The starting design is a 123-residue nanobody modelled against a DUF3052 family protein from Actinomycetes.

Target sequence: MVVQELGWDDDVDDDVRAAIEEQIGADLVDEESDEIVDVVLLWWREEDGDLVDALISAIGPLADNGVVWVCSPKTGRDGHVEPSEIAEAAPTVGLSQTSNVAVGEQWAGARLVAPKTVKSKR

Starting nanobody: QVQLVESGGGLVQAGGSLRLSCAASGRTSGTNYVGWFRQAPGKERESVAAIVIKLDAIHYADSVKGRFTISRDNSKNTVYLQMNSLKPEDTAVYYCAAVDIYNVPPRKPDYYWGQGTQVTVSS

Co-folded model of the target and the binder:
């Protein structure tokens, strides 16, 4: 499993990063990697710009059936992103949110996937 | 590395229709996103409609849903915007834009822009 990390800054949760690396048995790849990835881990704050733009960038290296995790500061923290903003941005690029979970104590994670409606009647 | 040329703009009366074309040339194999944007005088450029090619997904701005249709002709590397039931508020310069996946910065893609085509809707 290859996991790419986008949006790293000194506010990220180092324990979460270490746990992911232990789980996959490898370092996270950075934004300069050319690899096809199974997961994009995006650390995203309200001041980081346009989330739709970030998602367009994230799906480029994503493997088939890959997942984008958007990790944003929890309510009350600087840079907090309303869950509705993530839920509204995902469909504009063709992704669906499947879950929203705590990521450590200070982040919320939204799991975004391509819906399996490609085989629907046309 | 992708060049985009819009065509199909013009003057039309309210209630009329126009079909815009965005023809792509150069290295088109890496294109993942094609969108239509518009900018009216004194206003900021706004998104109108988009196709995300990798995910086969289409999105429309609320102001144009039900009136505009985006489509793609794979054999011609061309994206269309069919604009029906046009209103004076649709008057703007229309631009197509594409994102190439070969050198995409995190969090903000490098858009390739066409030169734009004027659409004017008279009342």
């Amino acid at each position: 499993m290859v996991v790419q990390e986008l949006g790293w800054d000194d506010d990220v949760d180092d324990d979460v990063r270490a746990a992911i690396e232990e789980q996959i048995g490898a370092d996270l790849v950075d934004e300069e990697s050319d690899e096809i990835v199974d997961v994009v881990l995006l650390w995203w704050r309200e001041e980081d710009g346009d989330l739709v733009d970030a998602l367009i960038s994230a799906i480029g290296p994503l493997a088939d059936n890959g997942v984008v995790w958007v990790c944003s500061p929890k309510t009350g923290r600087d840079g907090h992103v309303e869950p509705s903003e993530i839920a509204e941005a995902a469909p504009t690029v063709g992704l669906s949110q499947t879950s929203n979970v705590a990521v450590g104590e200070q982040w919320a994670g939204a799991r975004l996937v391509a819906p399996k409606t490609v085989k629907s009647k046309r | 590395q992708v060049q985009l040329v819009e065509s199909g703009g013009g003057l039309v009366q309210a209630g009329g229709s126009l079909r815009l074309s965005c023809a792509a040339s150069g290295r088109t194999s890496g294109t993942n996103y094609v969108g239509w944007f518009r900018q009216a005088p004194g206003k900021e450029r706004e998104s109108v409609a988009a196709i995300v090619i990798k995910l086969d997904a289409i999105h429309y701005a609320d102001s144009v849903k039900g009136r505009f249709t985006i489509s793609r002709d794979n054999s011609k590397n061309t994206v269309y915007l069919q604009m029906n039931s046009l209103k004076p508020e649709d008057t703007a310069v229309y631009y197509c834009a594409a994102v190439d996946i070969y050198n995409v910065p995190p969090r903000k893609p490098d858009y390739y822009w066409g030169q734009g085509t004027q659409v004017t809707v008279s009342s």

All structures and binding changes are computed predictions, not measurements. Numbering is sequential along each chain rather than by an antibody scheme, and residues belong to the binder unless assigned to the target.

Tyr33, Val99 and Pro109 gather around Ile56 on a target helix, while Tyr111 and the Pro105 backbone hydrogen-bond to target Asp53 and Ser57, respectively. CDR2 covers the target stretch from Thr92 to Leu95, and Arg107 in CDR3 reaches target Gly7 and Leu42. Each mutant is built on, and compared with, the best design so far, called the working design.

The first mutant combines p.Pro105Ser, p.Arg107Lys and p.Lys108Arg in CDR3. Beforehand, the Pro105 backbone bonds to target Ser57, Lys108 grazes target Asp53 and Ser57, and Arg107 contacts target Gly7, Leu42, Trp44, Ala54 and, through a salt bridge, Asp48. The mutant complex is predicted to be about as tight as the starting one, which is retained. Ser105 keeps the backbone bond, but Lys107 and Arg108 only skim the target. The contacts do not explain why losing the Arg107 interactions costs so little.

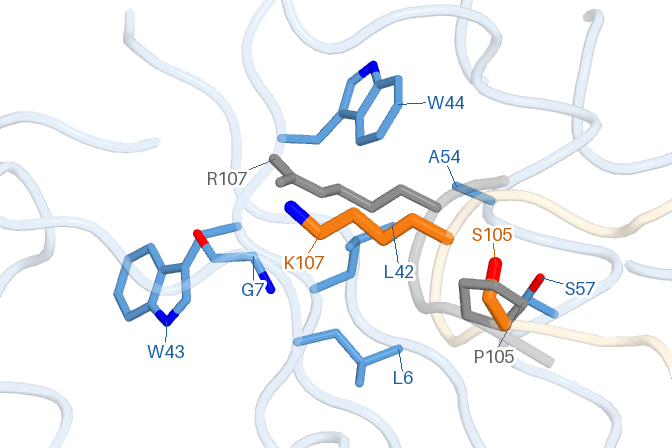
Close-up of p.Arg107Lys and p.Pro105Ser with target Gly7, Leu42, Trp44 and Ser57, showing old side chains in gray, new ones in orange and target residues in blue. These views use one predicted model apiece and draw its polar contacts as dashes; the text goes by what most predictions agree on, which may be fewer bonds.

In CDR2, p.Val52Gln, p.Lys54Trp and p.Ala57Leu are introduced together. Val52 rests on target Val93, Ala57 brushes target Val93 and Gly94, and Lys54 hydrogen-bonds to the target backbone at Ile59, Gly60 and Leu62. Assessed against the target, this mutant shows a large loss in predicted affinity and is dropped. No reliable binding arrangement emerges. Three larger side chains may overcrowd the loop, although none can be blamed individually.

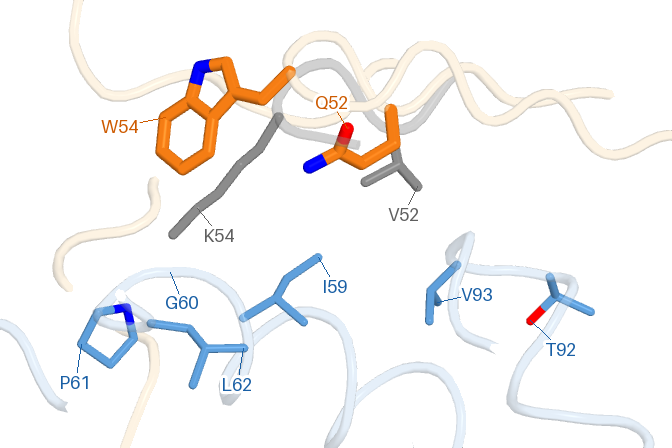
p.Lys54Trp and p.Val52Gln are overlaid on the earlier design's pose, beside target Ile59, Gly60, Leu62 and Val93.

The mutation p.Leu55Tyr replaces a CDR2 leucine lying against target Ile59, Gly94 and Leu95. Here predicted binding is up, and the mutant becomes the working design. Tyr55 keeps those partners and extends to target Ala114 and Pro115, while the Arg107 backbone gains a bond to target Ser57. The broad aromatic ring probably covers this largely nonpolar patch more fully than leucine can.

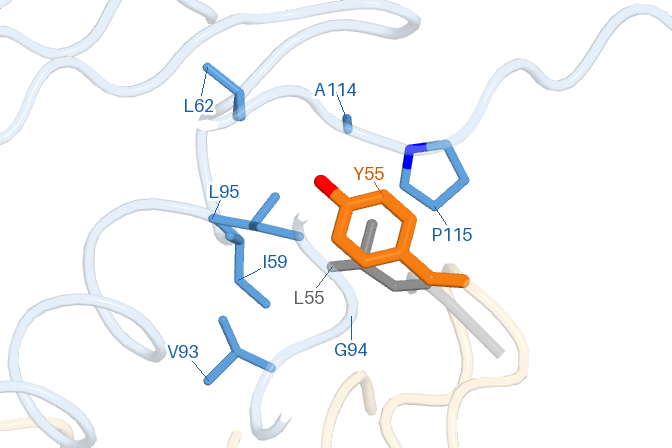
p.Leu55Tyr is shown with target Ile59, Gly94, Leu95, Ala114 and Pro115.

Next, p.Asn32Phe in CDR1 accompanies p.Val104Asn and p.Pro105Arg in CDR3. Asn32 scarcely reaches target Ile59, while Val104 and the Pro105 backbone both engage target Ser57. Introducing these mutations gives much tighter predicted binding, and all three are carried forward. Phe32 lies across target Ile56, Ile59 and Gly60. Asn104 hydrogen-bonds to the side chain and backbone of target Ser57, and Arg105 preserves the existing backbone bond. Arg107 gains target Leu6 but loses its packing with target Ala54 and its bond to target Ser57. Nonpolar burial and new hydrogen bonds plausibly both contribute.

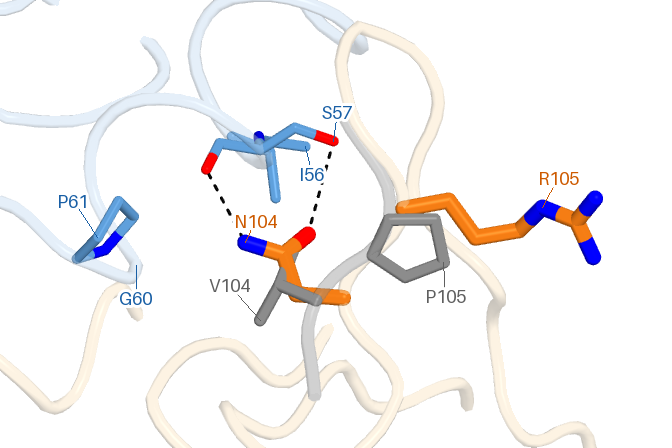
p.Val104Asn and p.Pro105Arg are shown with target Ile56, Ser57, Gly60 and Pro61.

The mutation p.Ile58Thr alters a CDR2 residue with no persistent target contact. It has an essentially neutral influence on predicted binding and is not kept. Thr58 also stays clear of the target, which probably explains why a smaller, more polar side chain matters little.

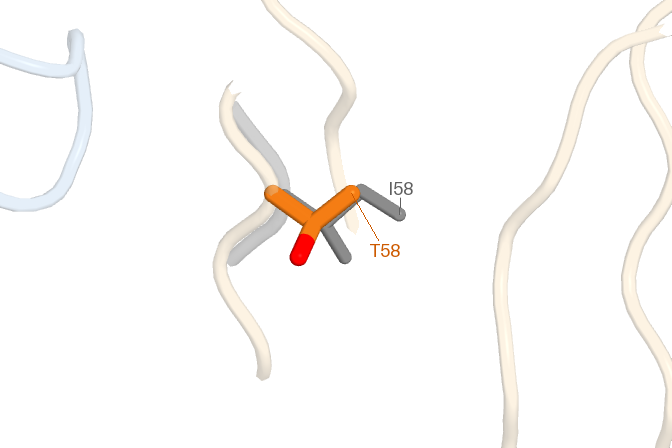
p.Ile58Thr is shown with no target residue near enough to draw.

Another mutant carries p.Val52Ile, p.Tyr55Phe and p.Lys108Val. Val52 meets target Val93, Tyr55 spans the patch between target Ile59 and Pro115, and the Lys108 backbone now bonds to target Ser57. The resulting complex is expected to be about as tight as that of the working design, which stands. Each replacement preserves its predecessor's contacts, and Lys54 and His59 add packing with target Ile59 and Pro91, respectively. This suggests that the ring at position 55 matters more than its hydroxyl.

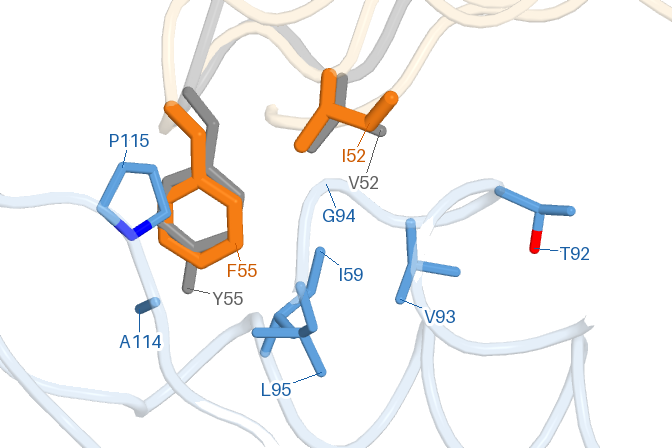
p.Tyr55Phe and p.Val52Ile appear with target Ile59, Val93, Leu95 and Ala114.

The combination of p.Tyr55Arg, p.Ala57Leu and p.Pro106Tyr changes the ring on that patch, an alanine grazing target Gly94 and a CDR3 proline against target Glu31. It registers a large loss in computed affinity and is discarded. Arg55 bonds to the backbone of target Asp64 but retains only Ala114 of the target patch. Leu57 meets target Gly94 and Pro115. Tyr106 settles on target Leu6, Gly7 and Leu42, and the Arg107 salt bridge, by now with target Glu31, switches to target Asp48. Uncovering the patch and displacing Arg107 are both plausible causes.

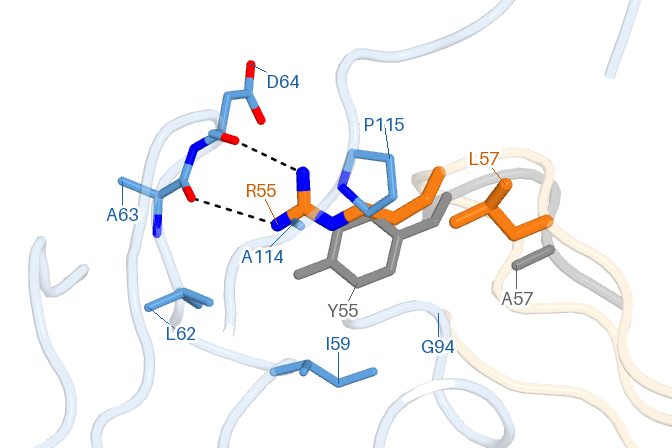
p.Tyr55Arg and p.Ala57Leu appear with target Ile59, Asp64, Gly94, Ala114 and Pro115.

The next mutant joins p.Thr31Ile in CDR1 to p.Ile101Pro and p.Lys108Arg in CDR3. Thr31 has no lasting target contact, Ile101 lightly brushes target Gly60, and Lys108 bonds to target Ser57 through its backbone. The prediction is that binding goes up, and all three enter the working design. Arg108 keeps the backbone bond, and neither Ile31 nor Pro101 holds a contact, so the contacts leave the gain unexplained. Proline might stiffen CDR3, but its effect is not isolated.

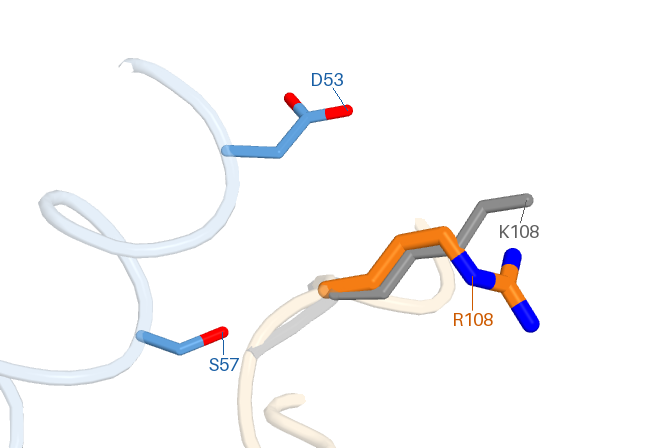
p.Lys108Arg is shown beside target Asp53 and Ser57.

With p.Tyr55Asn, a small amide replaces the ring now touching target Ile59, Gly94, Leu95 and Ala114. Introducing it gives looser modelled binding, so Tyr55 stays. Asn55 makes only a glancing contact with target Pro115, although Val52 picks up target Ile59. Asparagine appears too short and polar to cover this surface.

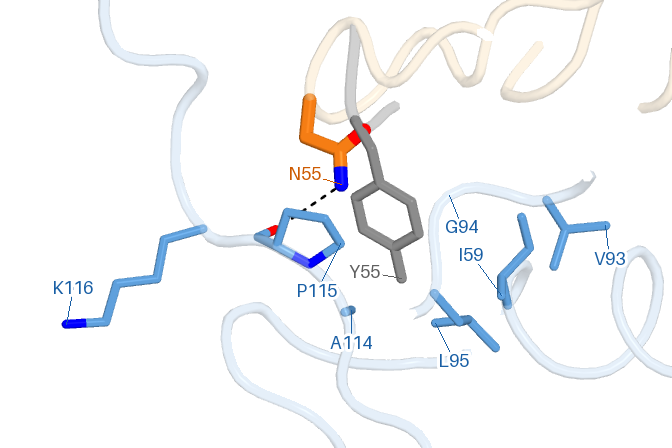
p.Tyr55Asn is shown with target Ile59, Gly94, Leu95, Ala114 and Pro115.

The mutations p.Tyr33Val, p.Pro106Arg and p.Tyr111Lys span CDR1 and CDR3. Tyr33 sits against target Ile56 and Pro106 against target Glu31, while Tyr111 both leans on and hydrogen-bonds to target Asp53. Together they are predicted to strongly disfavor binding and are rejected. The mutant cannot be placed reliably on the target. Removing two aromatic contacts may outweigh any attraction between the new positive charges and those acidic target residues.

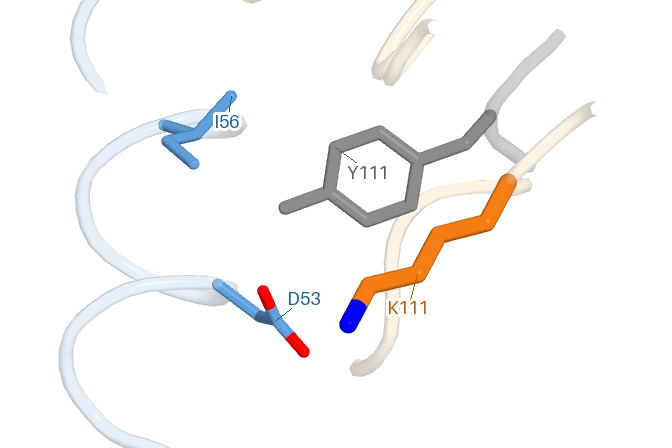
p.Tyr111Lys is shown with target Asp53 and Ile56.

Within CDR3, p.Val99Trp is combined with p.Arg107Val and p.Arg108Lys. Val99 touches target Ile56, Arg107 lies along target Leu6, Gly7 and Leu42 while pairing with target Glu31, and the Arg108 backbone bonds to target Ser57. The complex is predicted to be far looser than with the working design, which is retained. Trp99 contacts target Ile56 and Ser57, and Val107 offers only a backbone bond to the latter. Positions 105 and 108 lose their bonds to that serine, while CDR2 gains contacts with target Thr117 and Val118. The bulky tryptophan may shift the loop, and valine cannot reproduce arginine's reach or charge.

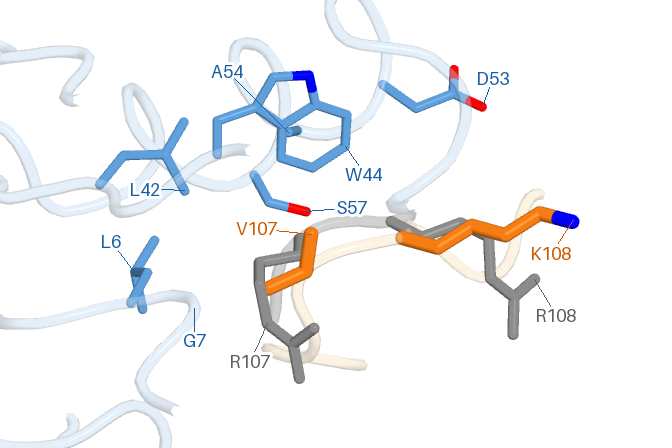
p.Arg107Val and p.Arg108Lys appear with target Leu6, Gly7, Leu42 and Ser57.

The reversion p.Asn104Val changes the CDR3 amide that hydrogen-bonds to the side chain and backbone of target Ser57. Evaluated alone, it shows a loss in predicted affinity, and Asn104 is kept. Val104 still touches the serine but cannot make those bonds, and Arg107 slips off target Leu6 and Leu42. The asparagine therefore contributes in its own right, probably by anchoring the loop through polar contacts.

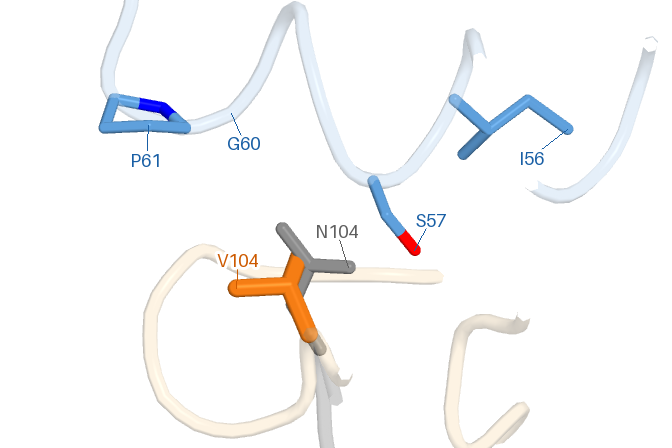
p.Asn104Val is shown with target Ile56, Ser57, Gly60 and Pro61.

The mutation p.Lys54Ile replaces the CDR2 amine bonded to the target backbone at Ile59, Gly60 and Leu62. Here computed binding is roughly flat, and the working design is unchanged. Ile54 instead forms a backbone-to-backbone bond with target Val118, and Tyr55 trades target Leu95 for target Thr117. Either the new contacts compensate, or the lysine's bonds offer little advantage over bonds to water.

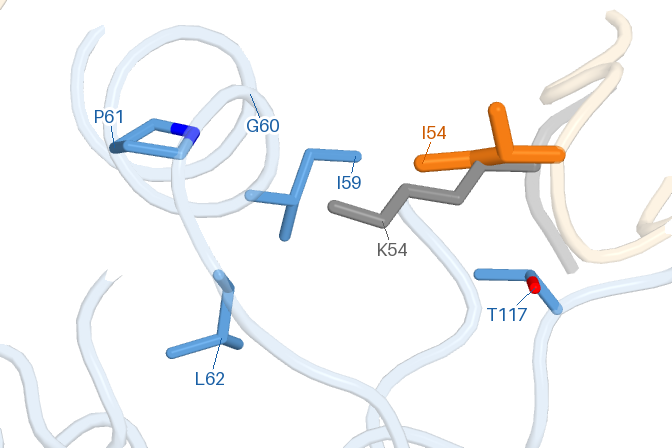
p.Lys54Ile appears with target Ile59, Gly60, Leu62 and Thr117.

A further mutant carries p.Tyr55Leu, p.Asn104Val and p.Arg107Lys. The outgoing residues engage, respectively, the nonpolar target patch, target Ser57, and target Leu6, Gly7, Leu42 and Glu31. With these mutations introduced, much looser binding is expected, and none is adopted. Leu55 falls short of target Ala114, Val104 lacks the hydrogen bonds, and Lys107 turns to pair with target Asp48. The first two changes are each unfavorable in single-mutation comparisons, so the lysine's share is uncertain.

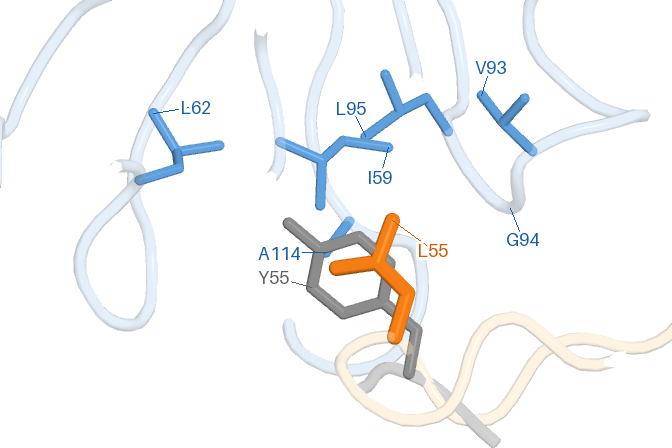
p.Tyr55Leu is shown with target Ile59, Gly94, Leu95 and Ala114.

The mutation p.Lys54Arg lengthens the positive side chain that bonds to the target backbone at Ile59, Gly60 and Leu62. Its predicted influence on binding is about neutral, and Lys54 remains. Arg54 keeps the bonds to target Ile59 and Gly60 and adds a backbone bond with target Val118. Val52 gains target Ile59, while Tyr55 loses target Leu95. Taken with the isoleucine result, this suggests a fairly tolerant position.

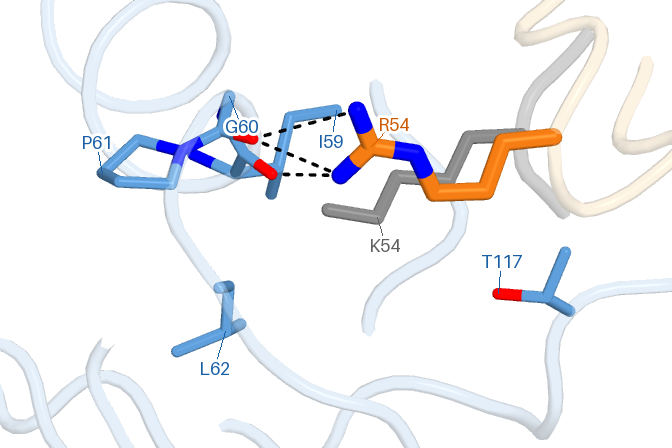
p.Lys54Arg appears with target Ile59, Gly60, Leu62 and Thr117.

The mutations p.Tyr55Ile, p.Val99Ile and p.Pro106Ser alter residues resting on the nonpolar target patch, target Ile56 and target Glu31, respectively. The modelled complex is far looser than with the working design, and the mutant is set aside. Ile55 misses target Leu95, Ile99 still meets target Ile56, and Lys54 adds packing with target Ile59 and Gly60 as Phe32 leaves the former. The Ser106 backbone bonds to target Ser57, while Arg105 and Arg108 lose their bonds to it. Loss of the aromatic ring and rearrangement of CDR3 without its proline may both contribute.

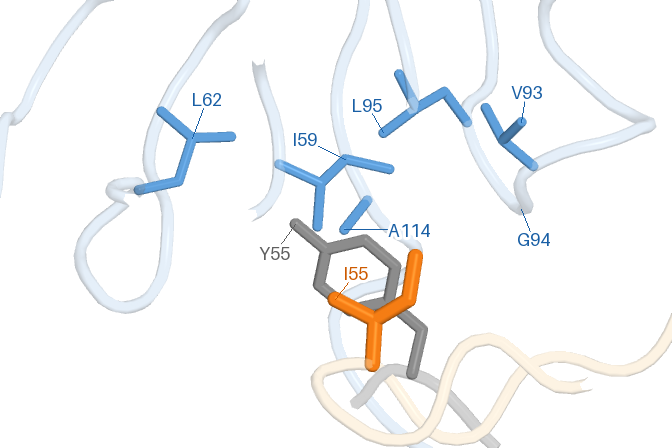
p.Tyr55Ile is shown with target Ile59, Gly94, Leu95 and Ala114.

The best design overall carries p.Thr31Ile, p.Asn32Phe, p.Leu55Tyr, p.Ile101Pro, p.Val104Asn, p.Pro105Arg and p.Lys108Arg. Its interface is modelled with confidence, and its predicted binding is far better than that of the starting design.

Final nanobody: QVQLVESGGGLVQAGGSLRLSCAASGRTSGIFYVGWFRQAPGKERESVAAIVIKYDAIHYADSVKGRFTISRDNSKNTVYLQMNSLKPEDTAVYYCAAVDPYNNRPRRPDYYWGQGTQVTVSS

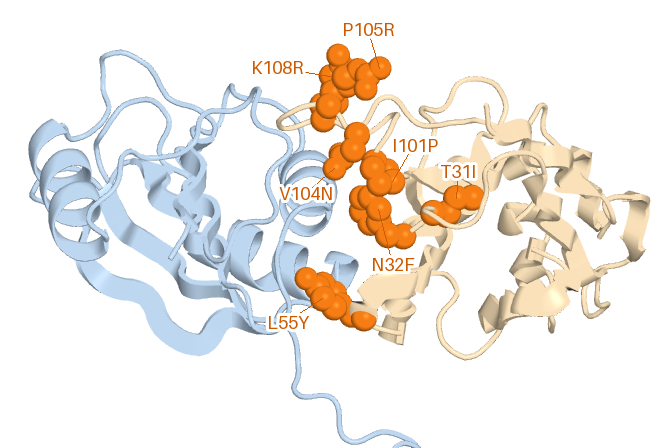
The whole final complex is shown with the target in pale blue, the binder in pale orange and side chains that differ from the start as orange spheres.

For this target, the predictions most clearly favor two features, each tested alone. One is tyrosine at binder position 55, over target Ile59, Gly94, Leu95 and Ala114, where phenylalanine also appears acceptable. The other is a hydrogen-bonding asparagine at position 104, facing target Ser57. Less direct evidence supports Phe32, Tyr33 and a compact Val99 around target Ile56, Tyr111 against target Asp53, and Pro106 with a long, positive Arg107 near target Glu31. Ile31, Pro101 and Arg108 are favored as a group, while positions 54 and 58 tolerate the single mutations tried.

The predictions disfavor leucine or asparagine at position 55 and valine at 104. On the evidence of combined mutations, they also argue against enlarging positions 52, 54 and 57 together, removing Tyr33 and Tyr111, or disturbing the CDR3 backbone where it bonds to target Ser57.